# Tuning a minibinder against KdsC

The target is the bacterial enzyme 3-deoxy-D-manno-octulosonate 8-phosphate phosphatase, KdsC: MSNYKVKLSKIKAFAFDVDGVFTDSTVIVTESGDLLRSHNAKDGYAVRMAILNNFPVAIITGGTSESIIKRFAPLGVEDIYLKSHKKMPDFMKFCSKHNLKPEEVLFMGDDIPDIGILKNCGLATCPADAVNEVKEVSEYVSLFNGGRGCVRDVIEQTLKIQGKWSANPEAYSG

The starting design is a 64-residue minibinder: MSERERYRNLSPEEQREYRELFQSMRRMAYRLHENGEIDREELEELLEYIRNRARRIGIVDDRR

Computed backbone of the complex, before any changes:
Amino acid sequence: MSNYKVKLSKIKAFAFDVDGVFTDSTVIVTESGDLLRSHNAKDGYAVRMAILNNFPVAIITGGTSESIIKRFAPLGVEDIYLKSHKKMPDFMKFCSKHNLKPEEVLFMGDDIPDIGILKNCGLATCPADAVNEVKEVSEYVSLFNGGRGCVRDVIEQTLKIQGKWSANPEAYSG
Amino acid sequence: MSERERYRNLSPEEQREYRELFQSMRRMAYRLHENGEIDREELEELLEYIRNRARRIGIVDDRR
Repeated sequence: MSNYKVKLSKIKAFAFDVDGVFTDSTVIVTESGDLLRSHNAKDGYAVRMAILNNFPVAIITGGTSESIIKRFAPLGVEDIYLKSHKKMPDFMKFCSKHNLKPEEVLFMGDDIPDIGILKNCGLATCPADAVNEVKEVSEYVSLFNGGRGCVRDVIEQTLKIQGKWSANPEAYSG
Repeated sequence: MSERERYRNLSPEEQREYRELFQSMRRMAYRLHENGEIDREELEELLEYIRNRARRIGIVDDRR
């Protein structure tokens, strides 16, 4: 078993950036200044499965849009850190709130602001199109690009290794 | 059941693991400050957050 898969068996929580992870880093800017994002439904299913299996999930983003809350709160995500200009303190608050060691958290990030958490979390991961500096510190690089299923990739592998991925996904849609 | 009741019902080893967890979080907060990743005001805010979580669970604050 590869080193990162051994670490997956020990993961108790997840934390994710939004842009470039749940999204492909594109943002539509309206004339009124709204920032529109496109999210992947497969990632949403995986996040819901993690929550239903009692894995806390944190969203840690420099983004400010209320739509981020509207995307993640219905999935059961309670830990949404908007306007996170320095992400490491918010990561530490998440760990403290849930009584987690940093090494029990899988984090996925894609860009320079994510490197602090990537160096301090339990399993550092990134999408296939992450910047080179992030890939260099990542223990697992997903085959999927940001917004194209990289979040589901890591959640699904974690839950499968721990025997918690349902054969009937609709039993957990709730 | 409150968080305090859950903590009191843990084994002595589990309680020790919680205390060690919170001590390790404090050490990391200081390290972030020493490395220049957060300033003193941010450090104090983070330490207070960690302390409040520990108090809510019922872990004894040994700074007194």

The binder's second and third helices lie against a target helix carrying Met88, Pro89, Met92, Lys93, Cys95, Ser96 and Lys97. The target's loop residues Lys86 and Asn99 to Lys101 flank this stretch, with Pro102 and Asn120 nearby. Throughout, residues numbered up to 64 are the binder's, and higher numbers are the target's.

Every structure and outcome here is computed, and none comes from an experiment. Each design is built on, and compared with, the best so far: the baseline.

## Design 1: E37T and L46I

Glu37 grazes Lys86, and Leu46 rests on Met92. Is this variant a predicted improvement over the starting design?

Result: Yes, an improvement, and both mutations enter the baseline. Ile46 touches Pro89 as well as Met92, while Thr37 brushes Met88, Gly116 and Asn120. Broader nonpolar contact may help, though neither mutation is tested alone.

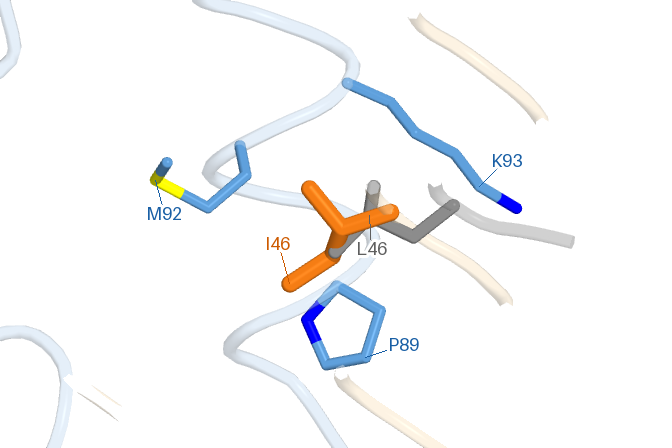
L46I beside Pro89, Met92 and Lys93, with the old side chain gray, the new one orange and target residues blue. Only one of the repeated predictions is pictured each time, with dashes for its possible hydrogen bonds; some don't hold up in repeat predictions, and the text doesn't count them.

## Design 2: M28I, I38N and E42L

Met28 contacts Met92, Pro102 and Asn120, Ile38 contacts Met88, and Glu42 lies against Lys86 and Pro89. Do these mutations leave predicted binding intact?

Result: No, they impair it severely, and no reliable pose emerges. Shortening residue 28, making 38 polar and removing an acid beside a lysine could each contribute.

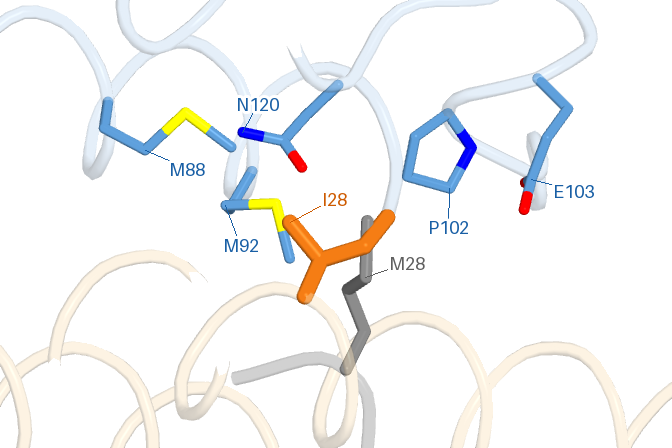
M28I with the target's Met92, Pro102 and Asn120.

## Design 3: M25V, M28R and R53A

Met25 and Met28 share Met92 and Pro102. Arg53 hydrogen-bonds to Asn99 and the Ser96 backbone. Should we expect a boost in binding?

Result: No, expect a steep decline. The binder cannot be placed with confidence. Arg28 would bring charge to a greasy patch, and alanine cannot make Arg53's side-chain hydrogen bonds.

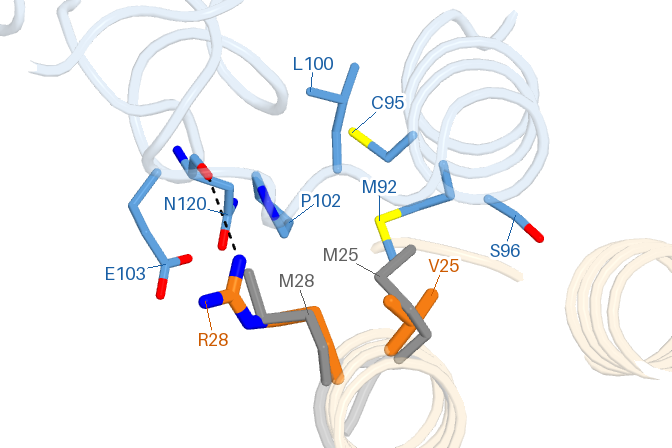
M28R and M25V near Met92, Cys95 and Pro102.

## Design 4: L32E and Y49Q

Leu32 nestles against Met88, Met92 and Asn120, while Tyr49 covers Lys93 and Ser96. Is this pair a predicted improvement?

Result: No, a big step backward, with no dependable pose. An acid between methionines is probably costly, and glutamine lacks tyrosine's broad ring.

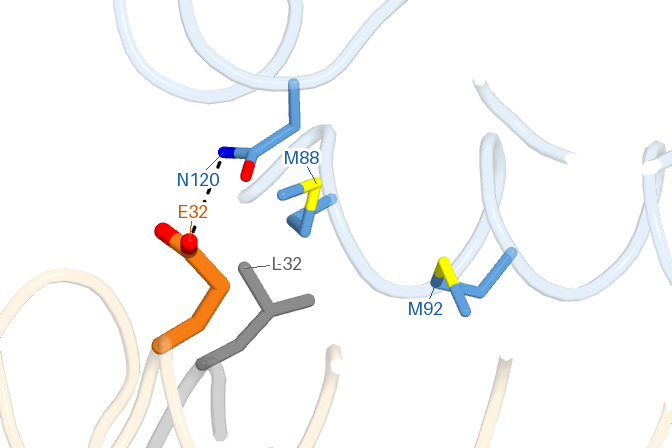
L32E beside Met88, Met92 and Asn120.

## Design 5: E42Y and E45D

Glu42 contacts Lys86, Glu45 forms a salt bridge with Lys93, and both touch Pro89. Does modelled binding survive these mutations?

Result: No, it suffers badly, and the pose is uncertain. Tyrosine removes a charge that complements Lys86, and aspartate may be too short for Lys93.

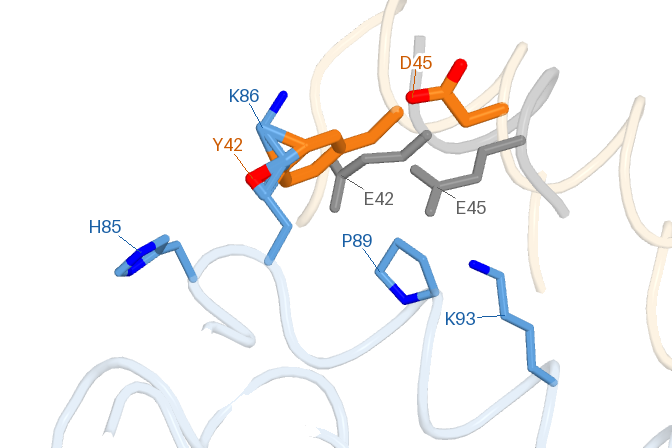
E42Y and E45D near Lys86, Pro89 and Lys93.

## Design 6: L32I, E41M and E42R

Leu32 sits by Met88 and Met92. Glu41 pairs with Lys86, which Glu42 also touches. Should we expect stronger binding?

Result: No, expect a sharp drop, with no convincing pose. Replacing two acids with a neutral and a positive residue plausibly repels Lys86.

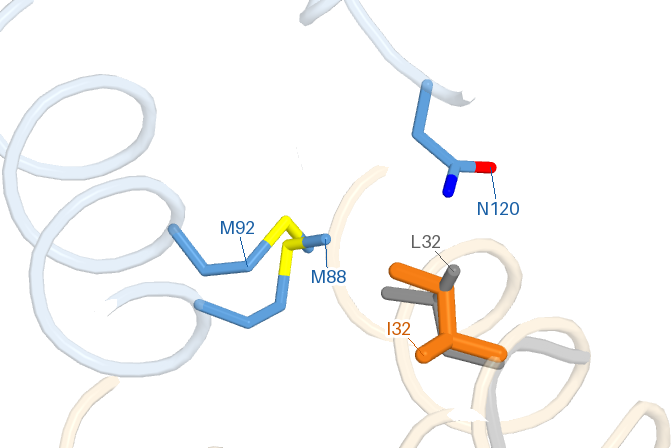
L32I, overlaid on the earlier design's pose, with Met88, Met92 and Asn120.

## Design 7: M25E, M28L and E41L

Met25 spans Met92, Cys95, Ser96 and Pro102. Met28 reaches Asn120, and Glu41 pairs with Lys86. Does this variant improve on the baseline's predicted binding?

Result: No, it falls far behind. Glu25 hydrogen-bonds to Ser96 but leaves its nonpolar partners, Leu28 loses Asn120, and Leu41 has no lasting contact. The new bond apparently cannot repay these losses.

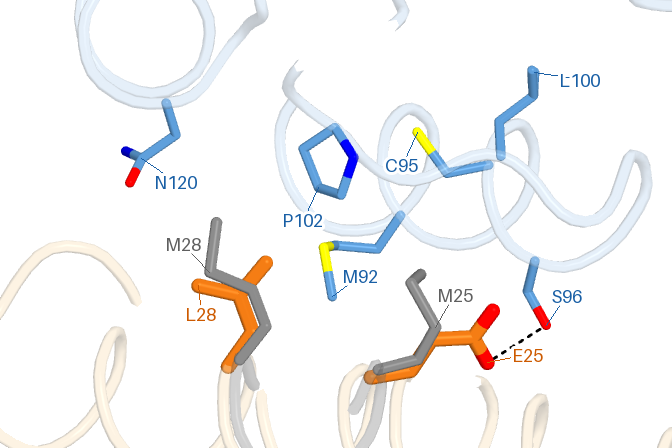
M25E and M28L among Met92, Ser96, Pro102 and Asn120.

## Design 8: L32V, D39E and E42L

Leu32 contacts Met88 and Met92, Asp39 forms a salt bridge with Lys86, and Glu42 lies alongside that lysine. Is predicted binding preserved?

Result: No, it is heavily impaired, and no pose is trustworthy. Valine may underfill the space by the methionines, and Lys86 again loses a neighboring acid.

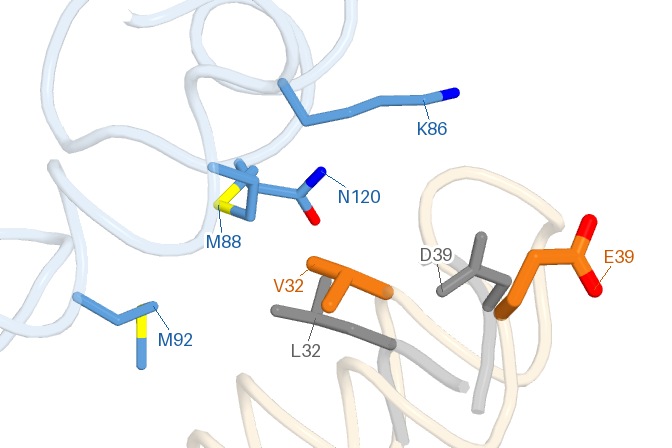
L32V and D39E with Lys86, Met88 and Met92.

## Design 9: I46P and Y49R

Ile46 rests on Pro89 and Met92, and Tyr49 on Lys93 and Ser96. Is a boost in binding likely?

Result: No, expect a large decline, with the pose unresolved. Proline probably disrupts the binder's third helix, and arginine would put like charge beside Lys93.

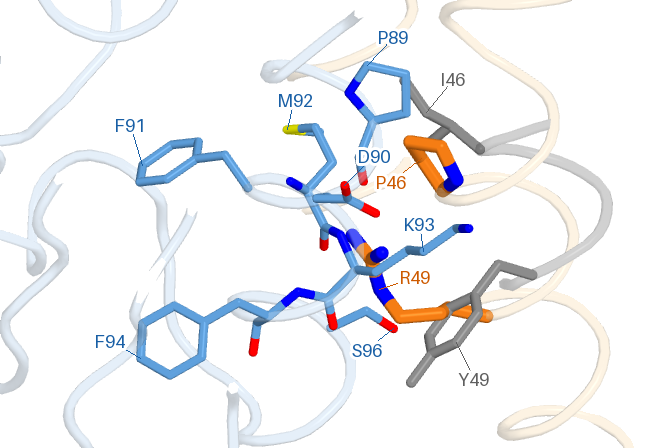
Y49R and I46P, overlaid on the earlier design's pose, near Pro89, Met92 and Lys93.

## Design 10: Y18L, M25V and M28F

Tyr18 hydrogen-bonds to Asn99, while Met25 and Met28 both touch Met92 and Pro102. Is this variant a predicted improvement?

Result: No, it is on par, so the baseline stays. Leu18 touches Asn99 without the hydrogen bond, Val25 only skims Met92 and Leu100, and Phe28 keeps Met28's partners. The ring may offset the losses.

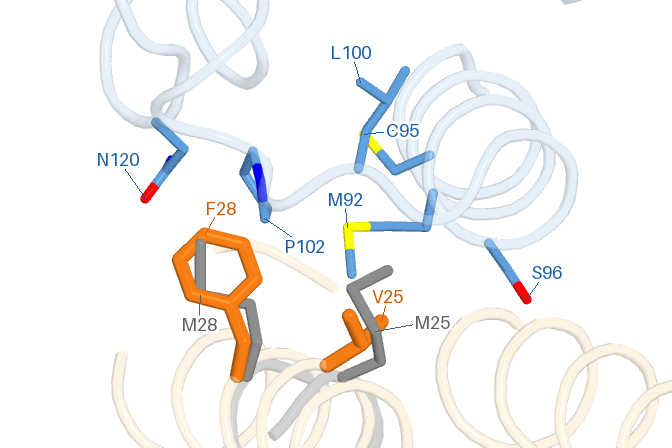
M28F and M25V near Met92, Leu100 and Pro102.

## Design 11: L21K and D39A

Leu21 leans on Asn99, and Asp39 pairs with Lys86. Do these mutations leave modelled binding intact?

Result: No, they impair it. Lys21 gains a salt bridge with Glu104 and a hydrogen bond to the Asn99 backbone. However, Ala39 lets go of Lys86, and Tyr18 and Arg53 lose their hydrogen bonds to Asn99. The trade seems unfavorable.

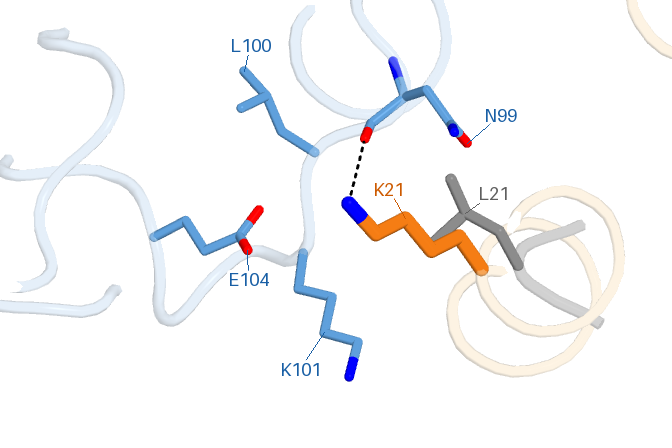
L21K with Asn99, Lys101 and Glu104.

## Design 12: L32M and E45Y

Leu32 touches Met88, Met92 and Asn120. Glu45 pairs with Lys93, though it also sits near the like-charged Asp90. Should we expect a boost in binding?

Result: No, expect a major decline, without a credible pose. Losing the salt bridge may outweigh any relief near Asp90, or methionine may fit less well than leucine.

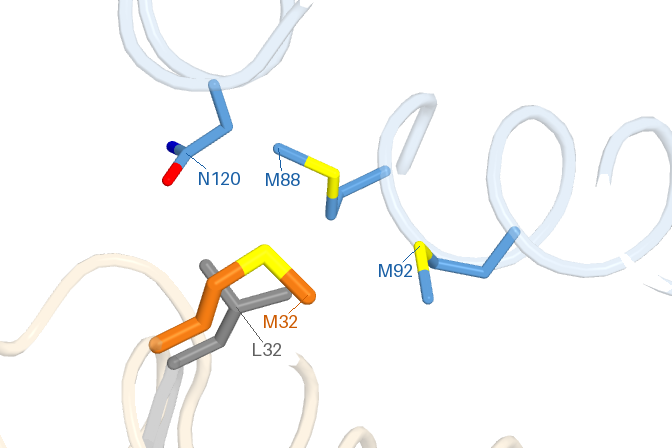
L32M next to Met88, Met92 and Asn120.

## Design 13: Y18R and M28F

Tyr18 hydrogen-bonds to Asn99, and Met28 contacts Met92, Pro102 and Asn120. Does this pair improve predicted binding?

Result: Yes, and both mutations join the baseline. Arg18 touches Asn99 without a hydrogen bond, and Phe28 keeps the same partners. Met25 loses Ser96 and Leu32 loses Met92, so the contacts alone do not explain the gain. A rigid ring may fill the patch better, but M28F is never tested alone.

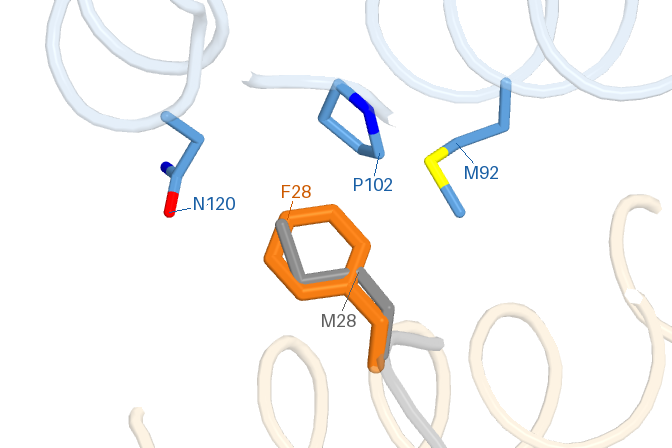
M28F against Met92, Pro102 and Asn120.

## Design 14: E45F, I46Q and Y49W

Glu45 pairs with Lys93, Ile46 contacts Pro89 and Met92, and Tyr49 covers Lys93 and Ser96. Does predicted binding hold up?

Result: No, it drops drastically, leaving no reliable pose. Likely causes include the missing acid, a polar group on a nonpolar surface and crowding by larger rings.

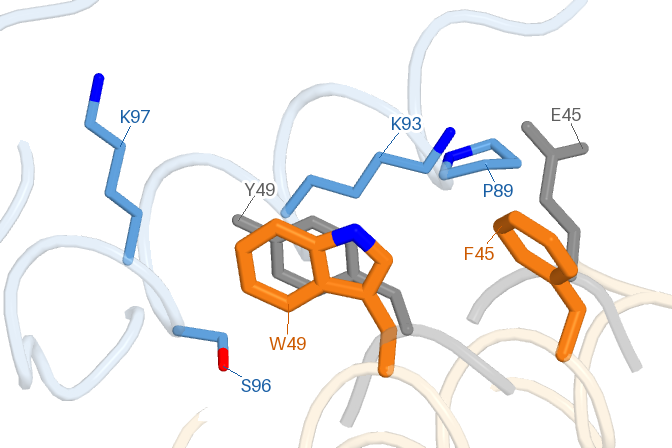
Y49W and E45F beside Pro89, Lys93 and Ser96.

## Design 15: F22W and L32H

Phe22 grazes Ser96 and Asn99, and Leu32 rests on Met88. Should we expect tighter binding?

Result: No, expect a steep fall. Trp22 makes no stable contact, and His32 trades Met88 for Met92. Arg53 also loses its bond to the Ser96 backbone. Polar histidine may suit the methionines poorly.

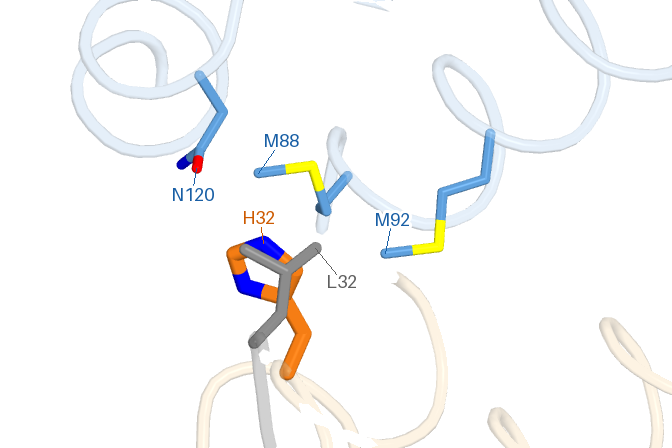
L32H with Met88, Met92 and Asn120.

## Design 16: F28W and I46K

Phe28 and Ile46 both contact Met92, with Pro102 and Pro89 as their respective neighbors. Is this variant a predicted improvement?

Result: No, a long step backward, and the binder's placement is uncertain. Tryptophan may be too large, and lysine brings charge to a nonpolar spot.

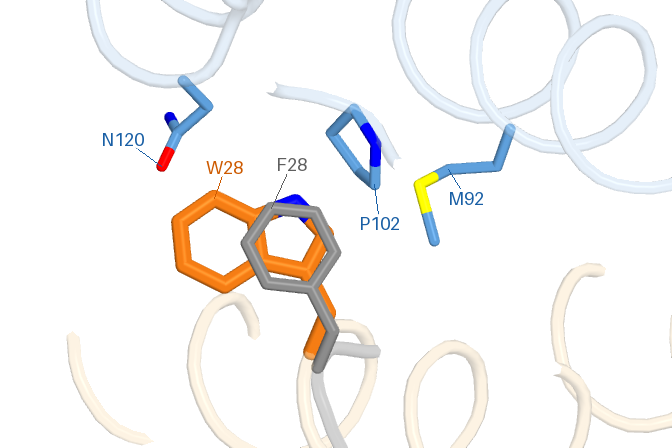
F28W, overlaid on the earlier design's pose, with Met92, Pro102 and Asn120.

## Design 17: Q23R, M25N and I50F

Gln23 has no steady target contact, Met25 touches Met92, Cys95 and Pro102, and Ile50 grazes Ser96. Do these mutations leave predicted binding intact?

Result: Yes, and they improve it, so all three are kept. Phe50 settles on Met92 and Ser96, Asn25 hydrogen-bonds to the Leu100 backbone, and Leu32 regains Met92. Arg23 stays clear of the target. The ring may take over the covering of Met92 while the neutral amide adds a polar anchor, but their shares cannot be separated.

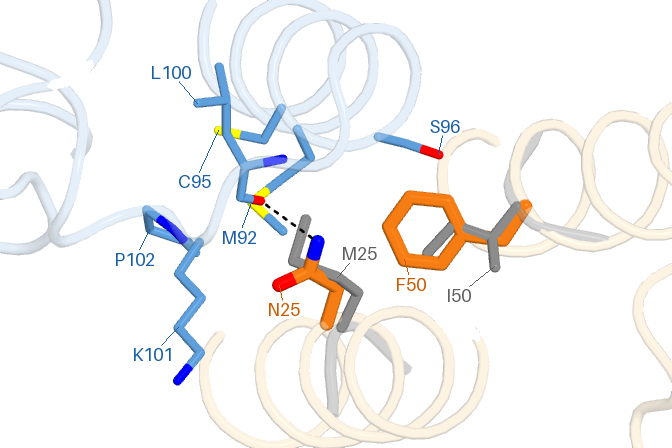
M25N and I50F near Met92, Ser96 and Leu100.

## What the predictions favor

Design 17 is the best overall, with a confidently modelled interface and far better predicted binding than the start. It carries Y18R, Q23R, M25N, M28F, E37T, L46I and I50F.

Its sequence: MSERERYRNLSPEEQRERRELFRSNRRFAYRLHENGTIDREELEEILEYFRNRARRIGIVDDRR

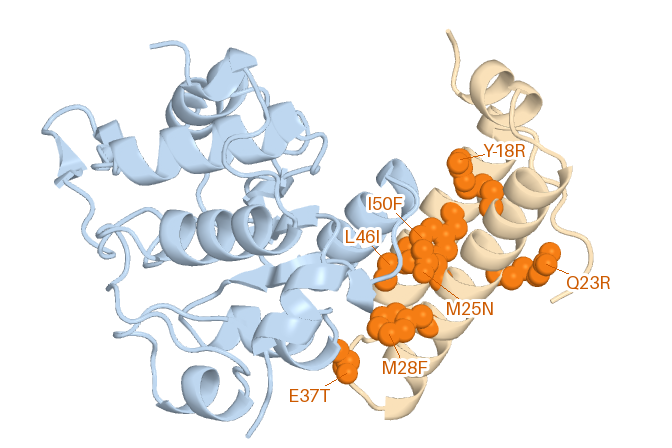
The final complex, with the target pale blue, the binder pale orange and side chains that differ from the start as orange spheres.

Because mutations always come in groups, preferences at single positions are inferences. The predictions favor a nonpolar core over the target's Met88, Pro89, Met92 and Pro102, supplied by the binder's Phe28, Leu32, Ile38, Ile46 and Phe50. Fit appears to matter as much as greasiness, since every design replacing Leu32 fares much worse, even with similar side chains.

Around that core, they favor acids facing the target's lysines: Asp39 and Glu42 at Lys86, and Glu45 at Lys93. Tyr49 lays a ring over Lys93 and Ser96, Arg53 bonds to Asn99 and the backbone of Ser96 and Lys97, and Asn25 reaches the Leu100 backbone. Position 18 is more forgiving.

The changes to avoid are charge or polarity in the core, proline in the third helix, tryptophan in place of the interface rings, and removing or reversing the negative charge opposite Lys86 and Lys93.